# Recognizing a Mixed Apolar and Acidic Surface with an Antibody Fv

A surface that places hydrocarbon, exposed backbone and carboxylates side by side poses a difficult chemical problem. A binder must cover the apolar parts while compensating every polar group that it strips of water. The flagella cluster protein from Halorientalis presented such a site, formed mainly by a short helix and a neighbouring loop. All structures here were modelled, and every verdict on binding came from calculation rather than experiment.

Target sequence: MEGYDELVSSLTPRQESDSVTIHQNTVGLACPACEEPFDNLIVCKDEYNSLELDFAMDLCTATHDGNPLLFTHKH

Starting Fv: VH: EVKLVESGGGLVKPGGSLKLSCAASGFKFFHHVMSWVRQTPEKRLEWVVSINFASNSNYLDSVKGRFTVSRDNARNILYLQMTSLRSEDTAMYFCARSFTKPGVSSAFGDVWGAGTSVTVSS VL: DVLMTQTPLSLPVSLGDQASISCRSSQTLLDSRGITNLDWFLQKPGQSPKLLIYKVSNRFSGVPDRFSGSGSGTDFTLKISRVEAEDLGVYYCFQRLGNSRTFGGGTKLEIK

Modelled complex:
Amino acid sequence: MEGYDELVSSLTPRQESDSVTIHQNTVGLACPACEEPFDNLIVCKDEYNSLELDFAMDLCTATHDGNPLLFTHKH
Amino acid sequence: EVKLVESGGGLVKPGGSLKLSCAASGFKFFHHVMSWVRQTPEKRLEWVVSINFASNSNYLDSVKGRFTVSRDNARNILYLQMTSLRSEDTAMYFCARSFTKPGVSSAFGDVWGAGTSVTVSS
Amino acid sequence: DVLMTQTPLSLPVSLGDQASISCRSSQTLLDSRGITNLDWFLQKPGQSPKLLIYKVSNRFSGVPDRFSGSGSGTDFTLKISRVEAEDLGVYYCFQRLGNSRTFGGGTKLEIK
């Protein structure tokens, strides 16, 4: 993904682990897929990833260097 | 102060090329979807193209393959490379910004430049 | 592509009048997420367009409350409760649906 480093640096880190990083969109950046502001960016770092979501949400997807990127939206 | 300043317009013959620039200042350029919108001599507004921070773009069908949008996020400049120009491309070309707010929603065109004039004539 | 038909083309008013401008789309603007991206712009003489209303009824920052937007599906209305001199110009509706982005043809609000 072009602009990935600047994207991540514009967001607020909330969680870092070996498997995922979660960044909150505190600045109102538009989602690259749908142009609505996203809530969080989830970067999946493993070959297979499993996520537990606490509530209903919509997801837009992208990739960066083979890693899935999830842009979360309130449903 | 939020500002968008277009340049690069002019008179060109059919089949010719022009490159428009839009210099942005006073805001975090990277955070915004940017667009080119044109106004014909008949005062019709036409959306031409939009581009996001990752350089994904979406074009008006009639300009696909002839126009190329790009952005320099380091210099805060939006570009429009126009080729194979036609008389129907004659218009005032505006640079426009979209806005978003955390947890709210987006809107097109909260800030516009003054425009740059393109005339395609024999 | 989505066609936007705007009526009337010209709307002569006296200052203090109520004004109503209509915009109709060739297909529903309600998307799969339940969002309707129908916006209104004002272009005053010699100026660039300015955003008034976004997503049908949301007034943009600094827009007076005498402006209101309404509608759903294919039919949308901009109302000005008491026209002032600064409101004169051309009004455009604008839609975003999928990859489609189109303006209406414009409505000129002018003094009788």
């Amino acid at each position: 993904m072009e602009g990935y480093d600047e994207l991540v640096s514009s967001l607020t880190p909330r969680q870092e682990s070996d498997s995922v990083t979660i960044h909150q969109n505190t600045v109102g950046l538009a989602c690259p897929a749908c142009e609505e502001p996203f809530d969080n960016l989830i970067v999946c770092k493993d070959e297979y990833n499993s996520l537990e979501l606490d509530f209903a949400m919509d997801l837009c997807t992208a990739t960066h260097d083979g890693n899935p990127l999830l842009f979360t939206h309130k449903h | 102060e939020v500002k968008l300043v277009e340049s690069g317009g002019g008179l060109v013959k059919p089949g010719g090329s022009l490159k428009l620039s839009c210099a942005a200042s006073g805001f975090k350029f990277f955070h915004h979807v940017m667009s080119w919108v044109r106004q014909t001599p008949e005062k019709r507004l036409e959306w031409v193209v939009s581009i996001n921070f990752a350089s994904n773009s979406n074009y008006l069908d009639s300009v696909k393959g002839r126009f190329t949008v790009s952005r320099d996020n380091a210099r805060n400049i939006l570009y429009l490379q126009m080729t194979s120009l036609r008389s129907e491309d004659t218009a005032m070309y505006f640079c426009a910004r979209s806005f978003t707010k955390p947890g709210v929603s987006s809107a097109f065109g909260d800030v516009w430049g003054a425009g740059t004039s393109v005339t395609v004539s024999s | 592509d989505v066609l936007m038909t705007q009526t009337p083309l010209s709307l002569p008013v006296s200052l203090g009048d109520q004004a109503s401008i209509s915009c109709r789309s060739s297909q529903t603007l309600l998307d799969s997420r339940g969002i309707t991206n129908l916006d209104w712009f004002l272009q005053k003489p010699g100026q660039s367009p300015k955003l008034l209303i976004y997503k049908v009824s949301n007034r943009f920052s600094g827009v007076p409350d005498r402006f209101s937007g309404s509608g759903s599906g294919t039919d949308f209305t901009l109302k000005i409760s008491r026209v002032e001199a600064e409101d004169l110009g051309v009004y455009y509706c604008f839609q975003r649906l999928g990859n489609s982005r189109t303006f209406g043809g414009g409505t000129k609000l002018e003094i009788k």

Residues are numbered sequentially along each chain, not by an antibody convention, and binder residues are labelled VH or VL. In the starting model, aromatic residues of CDR-H1 and CDR-H2 covered target Leu7, Leu29 and Pro32, while CDR-H3 followed the target loop. Basic VL residues faced target Glu35 and Glu36. Each variant was built on the current lead, initially this Fv, and compared with it.

## 1. VH Val104Glu/VL Ile35Asn

VH Val104 in CDR-H3 only grazed target Pro37, while VL Ile35 in CDR-L1 rested against target Glu36. The predicted effect of the pair on binding was a reduction, and the starting Fv remained the lead.

VH Glu104 stayed peripheral, VL Asn35 found no steady partner, and the salt bridge from VL Arg96 to target Glu35 disappeared. Lost apolar contact and added negative charge near an acidic loop could each have contributed.

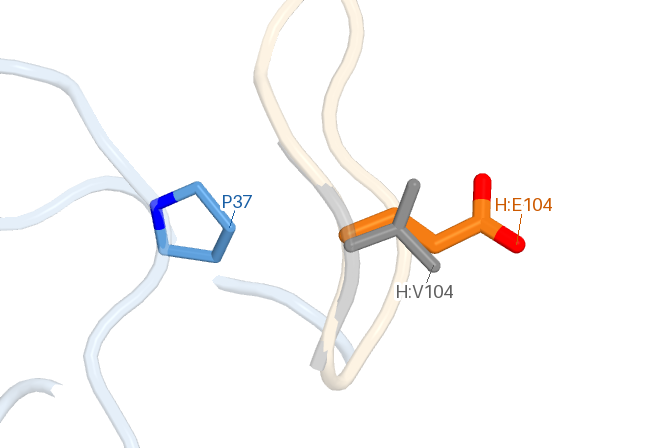
VH Val104Glu near target Pro37, with the old side chain in gray, the new one in orange and the target in blue. Throughout, dashed lines are the polar contacts of just the one model drawn; only those that persist from model to model count as bonds in the text.

## 2. VH Val33Ile/Thr100Ser

VH Val33 in CDR-H1 touched target Glu35. VH Thr100 in CDR-H3 hydrogen-bonded to the backbone of target Gly28 and contacted Ala30 and Pro37. The model indicated that these mutations likely favored complex formation, and both were carried forward.

The longer VH Ile33 also reached target Ala30. VH Ser100 kept the backbone bond and the Ala30 contact but released Pro37, and VH Phe53 left target Leu29. Shifting a methyl group's worth of bulk between the positions may have improved the fit around Ala30, although neither mutation was tested alone.

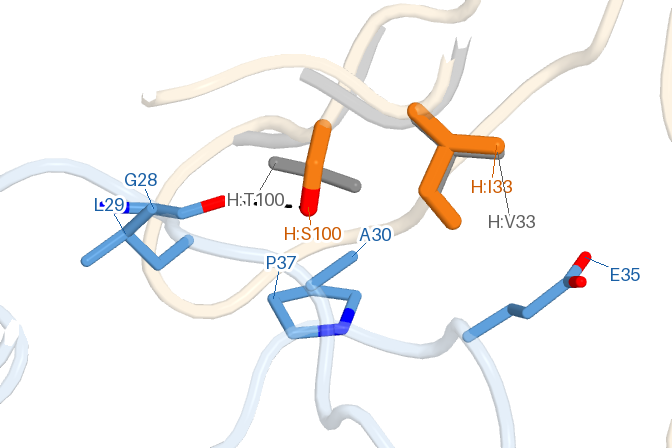
VH Val33Ile/Thr100Ser with target Gly28, Ala30, Glu35 and Pro37.

## 3. VH Phe53Tyr

VH Phe53 in CDR-H2 lay against target Leu7 and Pro32. After the mutation, the modelled interface was plausibly less stable, so phenylalanine stayed.

The tyrosine kept Leu7 and formed a hydrogen bond to the backbone of target Ala30, but both it and VH Asn52 lost their packing against target Pro32. The new bond apparently did not repay that loss and the cost of desolvating a hydroxyl.

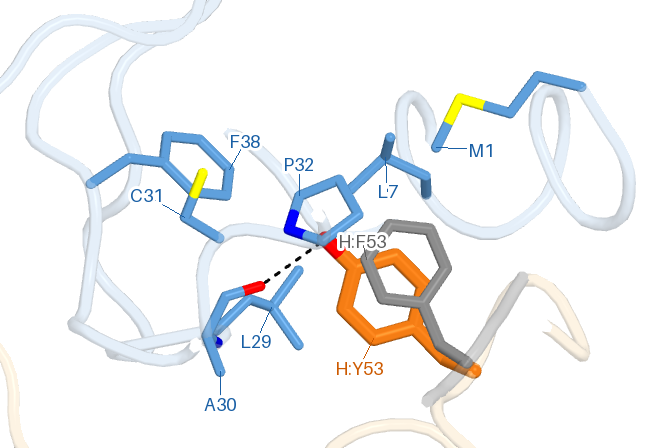
VH Phe53Tyr with target Leu7, Ala30 and Pro32.

## 4. VL Arg96Lys

VL Arg96 in CDR-L3 formed a salt bridge with target Glu35. The variant's predicted affinity came out about even with that of the current lead, which kept arginine.

Lysine made the same bridge, suggesting that positive charge mattered more here than the shape of the guanidinium group.

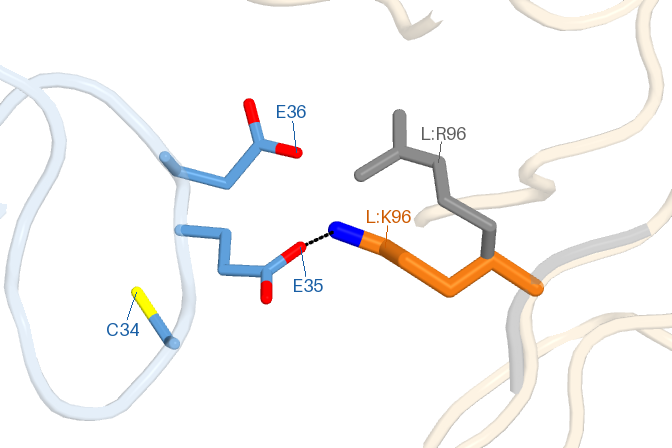
VL Arg96Lys with target Cys34, Glu35 and Glu36.

## 5. VH Phe30His

VH Phe30 in CDR-H1 covered target Gly3, Glu6 and Leu7 at the helix. The computed effect on binding was a large reduction, and the mutation was dropped.

Histidine merely brushed target Ser10. VH His31 lost a hydrogen bond to that serine, and VH Asn52 lost its hold on target Pro32. The smaller, more polar ring was probably a poor substitute for a hydrophobic anchor that also positioned nearby loops.

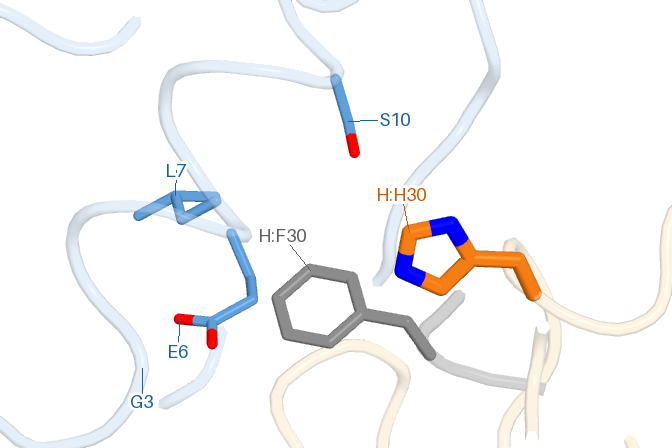
VH Phe30His with target Gly3, Glu6, Leu7 and Ser10.

## 6. VH Asn56His/Ser100Arg

VH Asn56 in CDR-H2 had only marginal contact with target Pro32, whereas VH Ser100 engaged the Gly28 backbone and Ala30. By prediction, the pair likely disfavored complex formation, and strongly so. Neither mutation was kept.

VH His56 remained marginal. VH Arg100 bonded to the backbone of target Val27 instead and left Ala30, while VH Ser106 lost a hydrogen bond to target Glu36. Despite new contacts elsewhere, the long arginine may have displaced CDR-H3, though its effect was not isolated.

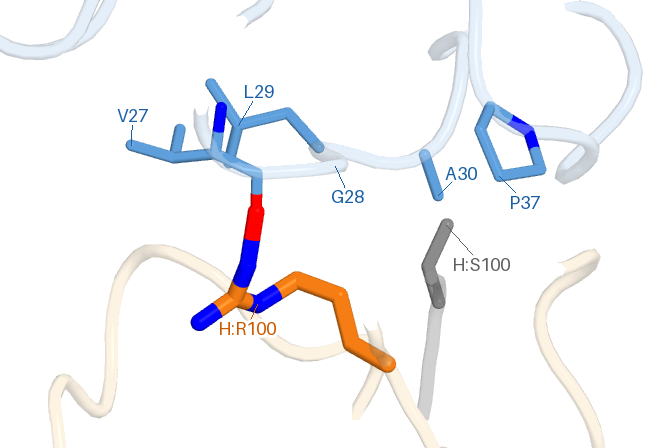
VH Ser100Arg with target Val27, Gly28 and Ala30.

## 7. VH Asn52Val

VH Asn52 in CDR-H2 touched target Pro32 and hydrogen-bonded to its backbone. With valine, the computed interface was plausibly far less stable, and asparagine was retained.

Valine preserved the touch but not the bond. VH Phe53 gained contact with target Met1 and Leu29, while VH Phe30 lost target Gly3 and VH His31 lost its bond to target Ser10. Extra apolar contact seemingly could not replace a polar partner for the backbone.

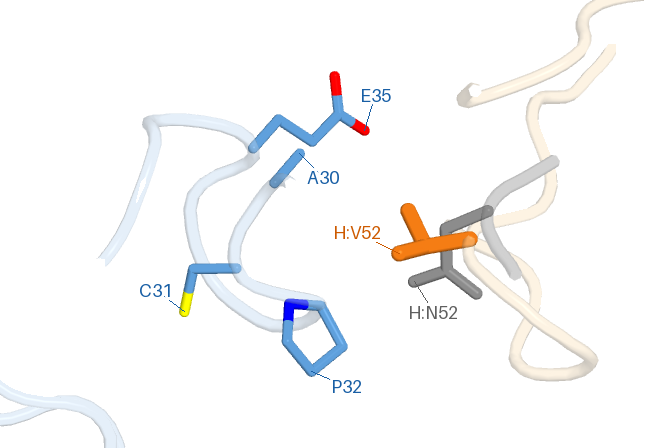
VH Asn52Val with target Ala30, Cys31 and Pro32.

## 8. VH Ser105Gly

VH Ser105 in CDR-H3 skimmed target Glu36 and Pro37. The variant's predicted affinity came out ahead, and it became the current lead.

Glycine was just as peripheral, but the backbone of the adjacent VH Ser106 regained a hydrogen bond to target Glu36 seen in the starting model. VH Pro102 gave up target Thr26. Glycine's conformational freedom probably helped the loop present its backbone to the carboxylate.

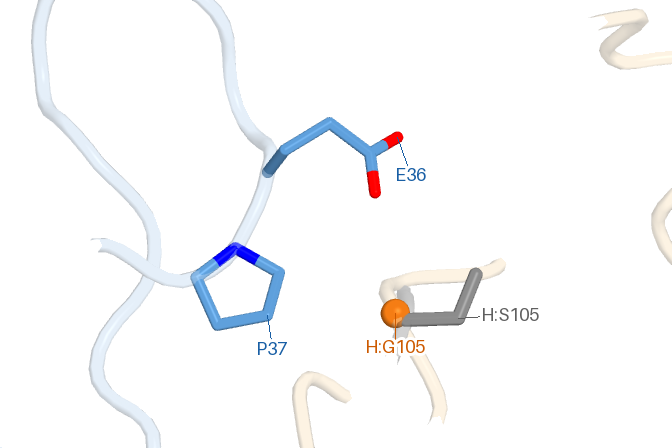
VH Ser105Gly with target Glu36 and Pro37.

## 9. VH Ile33Phe/VL Arg96Pro

VH Ile33 contacted target Ala30 and Glu35, and VL Arg96 paired with the same glutamate. Judged against the current lead, the predicted effect on binding was a large reduction, and both mutations were discarded.

VH Phe33 kept the isoleucine's partners, but VL Pro96 made no lasting contact, and VL Ile35 slipped off target Glu36. Removing a countercharge offered the simplest explanation, though proline's backbone constraint or the larger ring may have shared the blame.

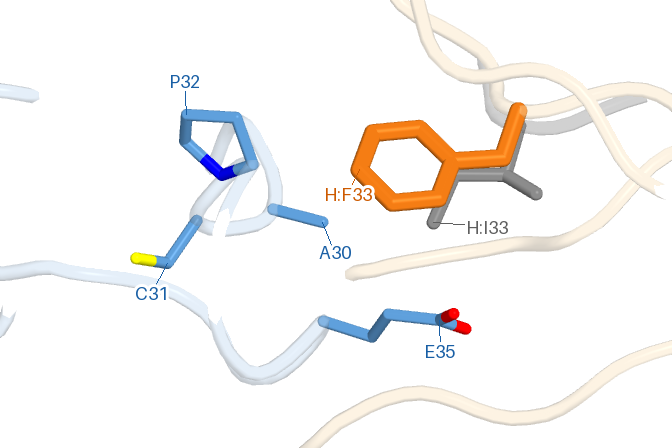
VH Ile33Phe with target Ala30, Pro32 and Glu35.

## 10. VH Ser100Pro/Pro102Ala

VH Ser100 bonded to the target Gly28 backbone and touched Ala30, while VH Pro102 lay over target Val27 and Gly28. The calculation suggested that the pair likely disfavored complex formation by a wide margin, leaving the lead unchanged.

VH Pro100 touched Gly28 without bonding to it, and VH Ala102 lost steady contact. VH Ser106 also lost its bonds to target Glu36. Moving the proline probably reshaped CDR-H3, besides removing a hydrogen-bond donor.

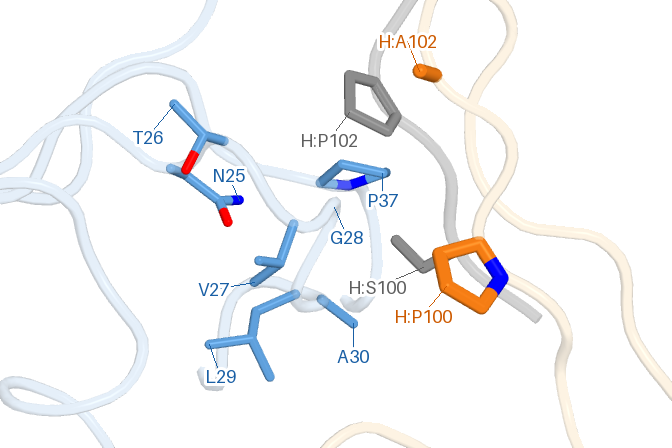
VH Ser100Pro/Pro102Ala with target Val27, Gly28 and Ala30.

## 11. VH Ile33Met/Ser100Arg

VH Ile33 and Ser100 both touched target Ala30, and they also engaged Glu35 and Gly28, respectively. The predicted interface after mutation was plausibly much less stable, and the variant was set aside.

No reliable binding arrangement emerged, so new contacts could not be assigned. Crowding by two longer side chains near Ala30 was only a conjecture.

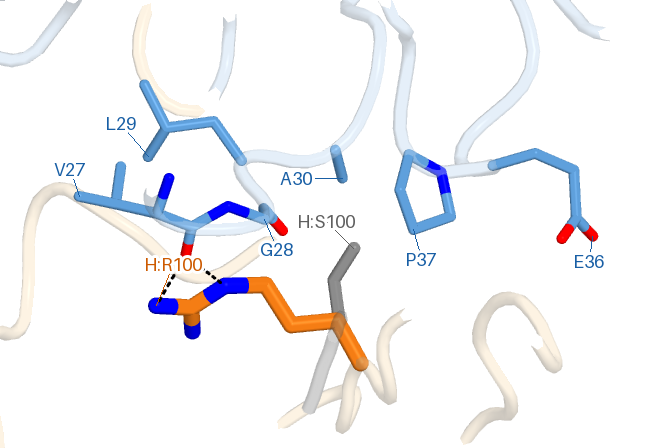
VH Ser100Arg with target Gly28, Ala30 and Pro37.

## 12. VH Phe30Tyr/VL Arg96Lys

VH Phe30 sat against target Gly3, Glu6 and Leu7, and VL Arg96 bridged to target Glu35. In computed affinity, the variant came out behind the current lead and was not adopted.

VL Lys96 maintained the bridge, but VH Tyr30 retained only Glu6. Because lysine alone had been about neutral in variant 4, tyrosine was the likelier cause. As with histidine, a more polar ring seemed ill suited to the surface around Leu7.

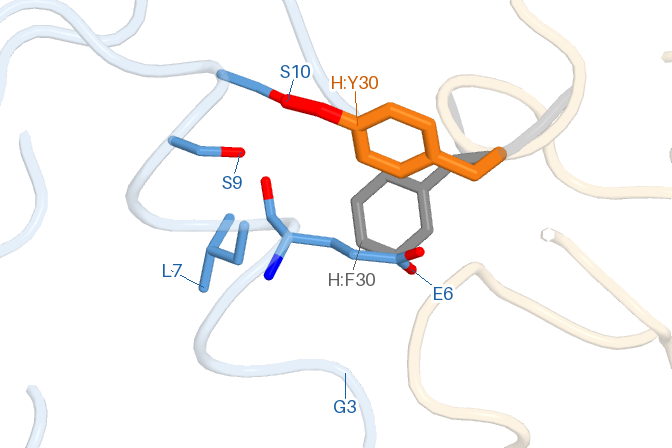
VH Phe30Tyr with target Gly3, Glu6 and Leu7.

## 13. VH Ile33Tyr/Pro102Ile

VH Ile33 met target Ala30 and Glu35, and VH Pro102 met target Val27 and Gly28. The predicted effect on binding was roughly neutral, and the current lead stood.

VH Tyr33 kept the earlier contacts and hydrogen-bonded to the backbone of target Cys31 and Pro32, while VH Ser98 gained a bond to target Glu35. However, VH Ile102 lost target Val27, and VH His31 lost its bond to target Ser10. Gains and losses may have cancelled. Position 33 evidently had room for a ring, at least in this combination.

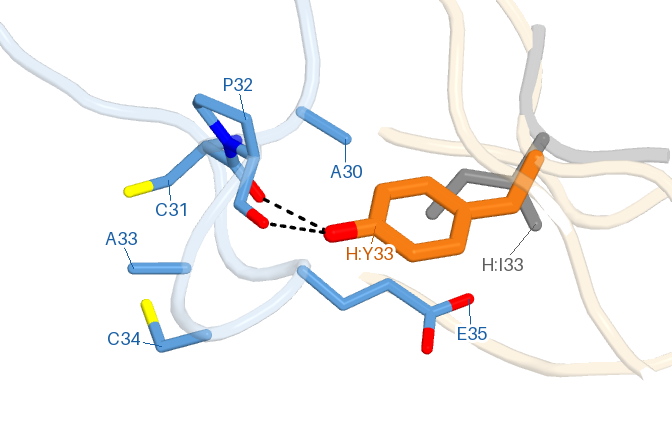
VH Ile33Tyr with target Ala30, Cys31, Pro32 and Glu35.

## 14. VH Ser100Gly/Ser106Thr

VH Ser100 engaged the target Gly28 backbone and Ala30. VH Ser106 hydrogen-bonded to the target Glu35 backbone and, through both its hydroxyl and its own backbone, to Glu36. In the model, the pair likely disfavored complex formation, so both serines stayed.

VH Gly100 made only glancing contact, and VH Thr106 lost the side-chain bond to Glu36 while keeping the others. Either loss could explain the result, and a retained hydroxyl did not guarantee a retained interaction.

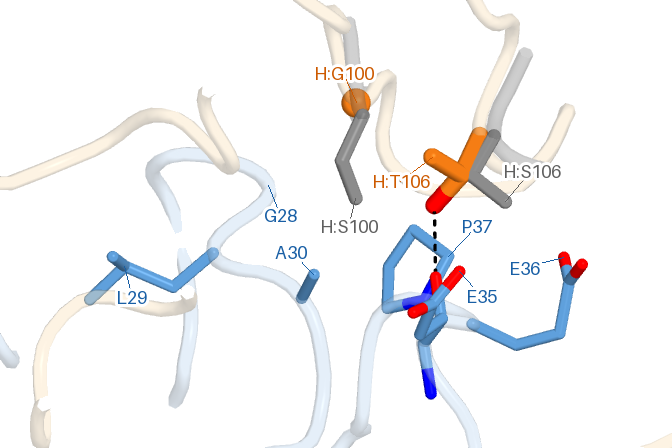
VH Ser100Gly/Ser106Thr with target Gly28, Ala30, Glu35 and Glu36.

## 15. VH Phe30Met/Ser100Lys

VH Phe30 covered target Gly3, Glu6 and Leu7, while VH Ser100 held the target loop at Gly28 and Ala30. The modelled interface was plausibly far less stable afterward, and neither mutation was retained.

The variant could not be placed on the target with confidence, so no contacts explained the result. Disturbing the helix and loop attachments together may have been too costly.

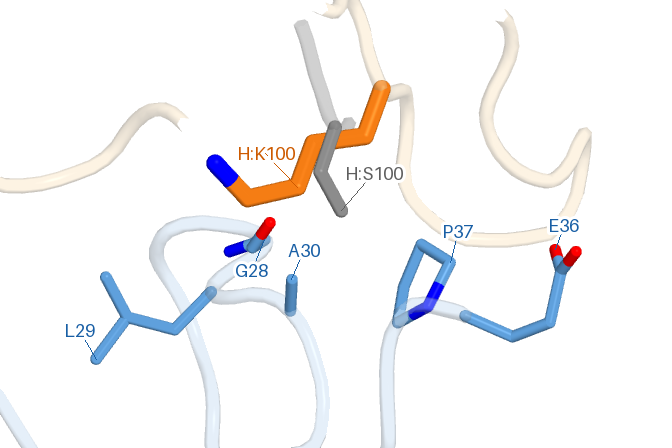
VH Ser100Lys with target Gly28, Ala30 and Glu36.

## 16. VH Ile33Phe/Gly105Asp

VH Ile33 touched target Ala30 and Glu35, while VH Gly105 lay at the fringe of target Glu36 and Pro37. The variant's predicted affinity came out far behind, and the lead was unchanged.

VH Phe33 extended its contact to target Cys31 and Pro32, and VL Asn37 gained a bond to target Glu36. VH Asp105 remained peripheral, but VH Ser106 lost its bond to the Glu35 backbone and its own backbone bond to Glu36. Aspartate may have restricted the loop and repelled the glutamates, although phenylalanine was never assessed alone.

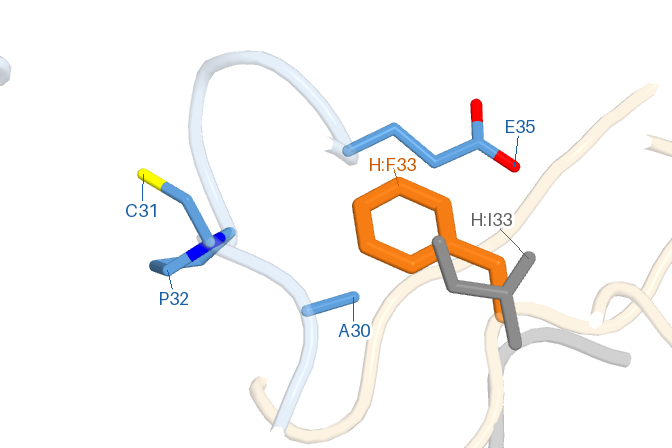
VH Ile33Phe with target Ala30, Cys31, Pro32 and Glu35.

## What the target wants from a binder

The best design was variant 8, carrying VH Val33Ile/Thr100Ser/Ser105Gly. Its interface was modelled with confidence, and its predicted binding was far better than that of the starting Fv.

Final Fv: VH: EVKLVESGGGLVKPGGSLKLSCAASGFKFFHHIMSWVRQTPEKRLEWVVSINFASNSNYLDSVKGRFTVSRDNARNILYLQMTSLRSEDTAMYFCARSFSKPGVGSAFGDVWGAGTSVTVSS VL: DVLMTQTPLSLPVSLGDQASISCRSSQTLLDSRGITNLDWFLQKPGQSPKLLIYKVSNRFSGVPDRFSGSGSGTDFTLKISRVEAEDLGVYYCFQRLGNSRTFGGGTKLEIK

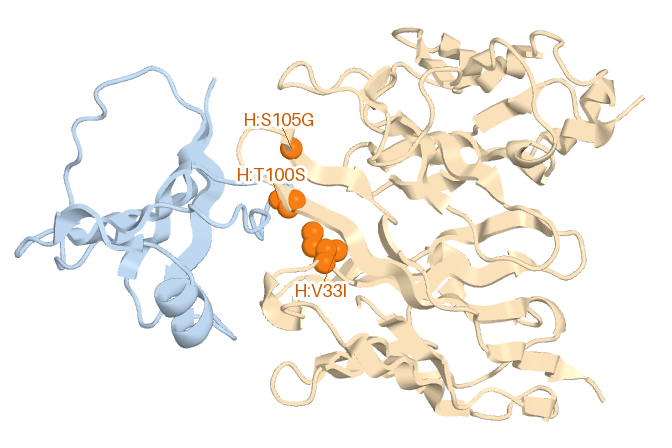
The final complex, with the target in pale blue, the binder in pale orange and the side chains that differ from the start as orange spheres.

On the apolar side, the predictions favored phenylalanine at VH 30 and 53, both against target Leu7. Along the target loop, they favored small hydrogen-bonding residues, with VH Asn52 at the Pro32 backbone, VH Ser100 at the Gly28 backbone and VH Ser106 at Glu35 and Glu36. VH Ile33 and Pro102 supplied apolar contact, with a tyrosine and isoleucine pair tolerated in their place, and VH Gly105 appeared to supply flexibility.

For target Glu35, the predictions favored arginine or lysine at VL 96. The final model also paired VL Arg101 with target Glu35, VL Lys55 with Glu36 and VL Arg33 with Asp58, though these were never varied.

The predictions argued against more polar rings at VH 30 or 53 and against losing the hydrogen bond at VH 52. On the less direct evidence of combined mutations, they also discouraged long basic residues, proline or glycine at VH 100, acidic residues at VH 104 or 105, and removal of the charge at VL 96.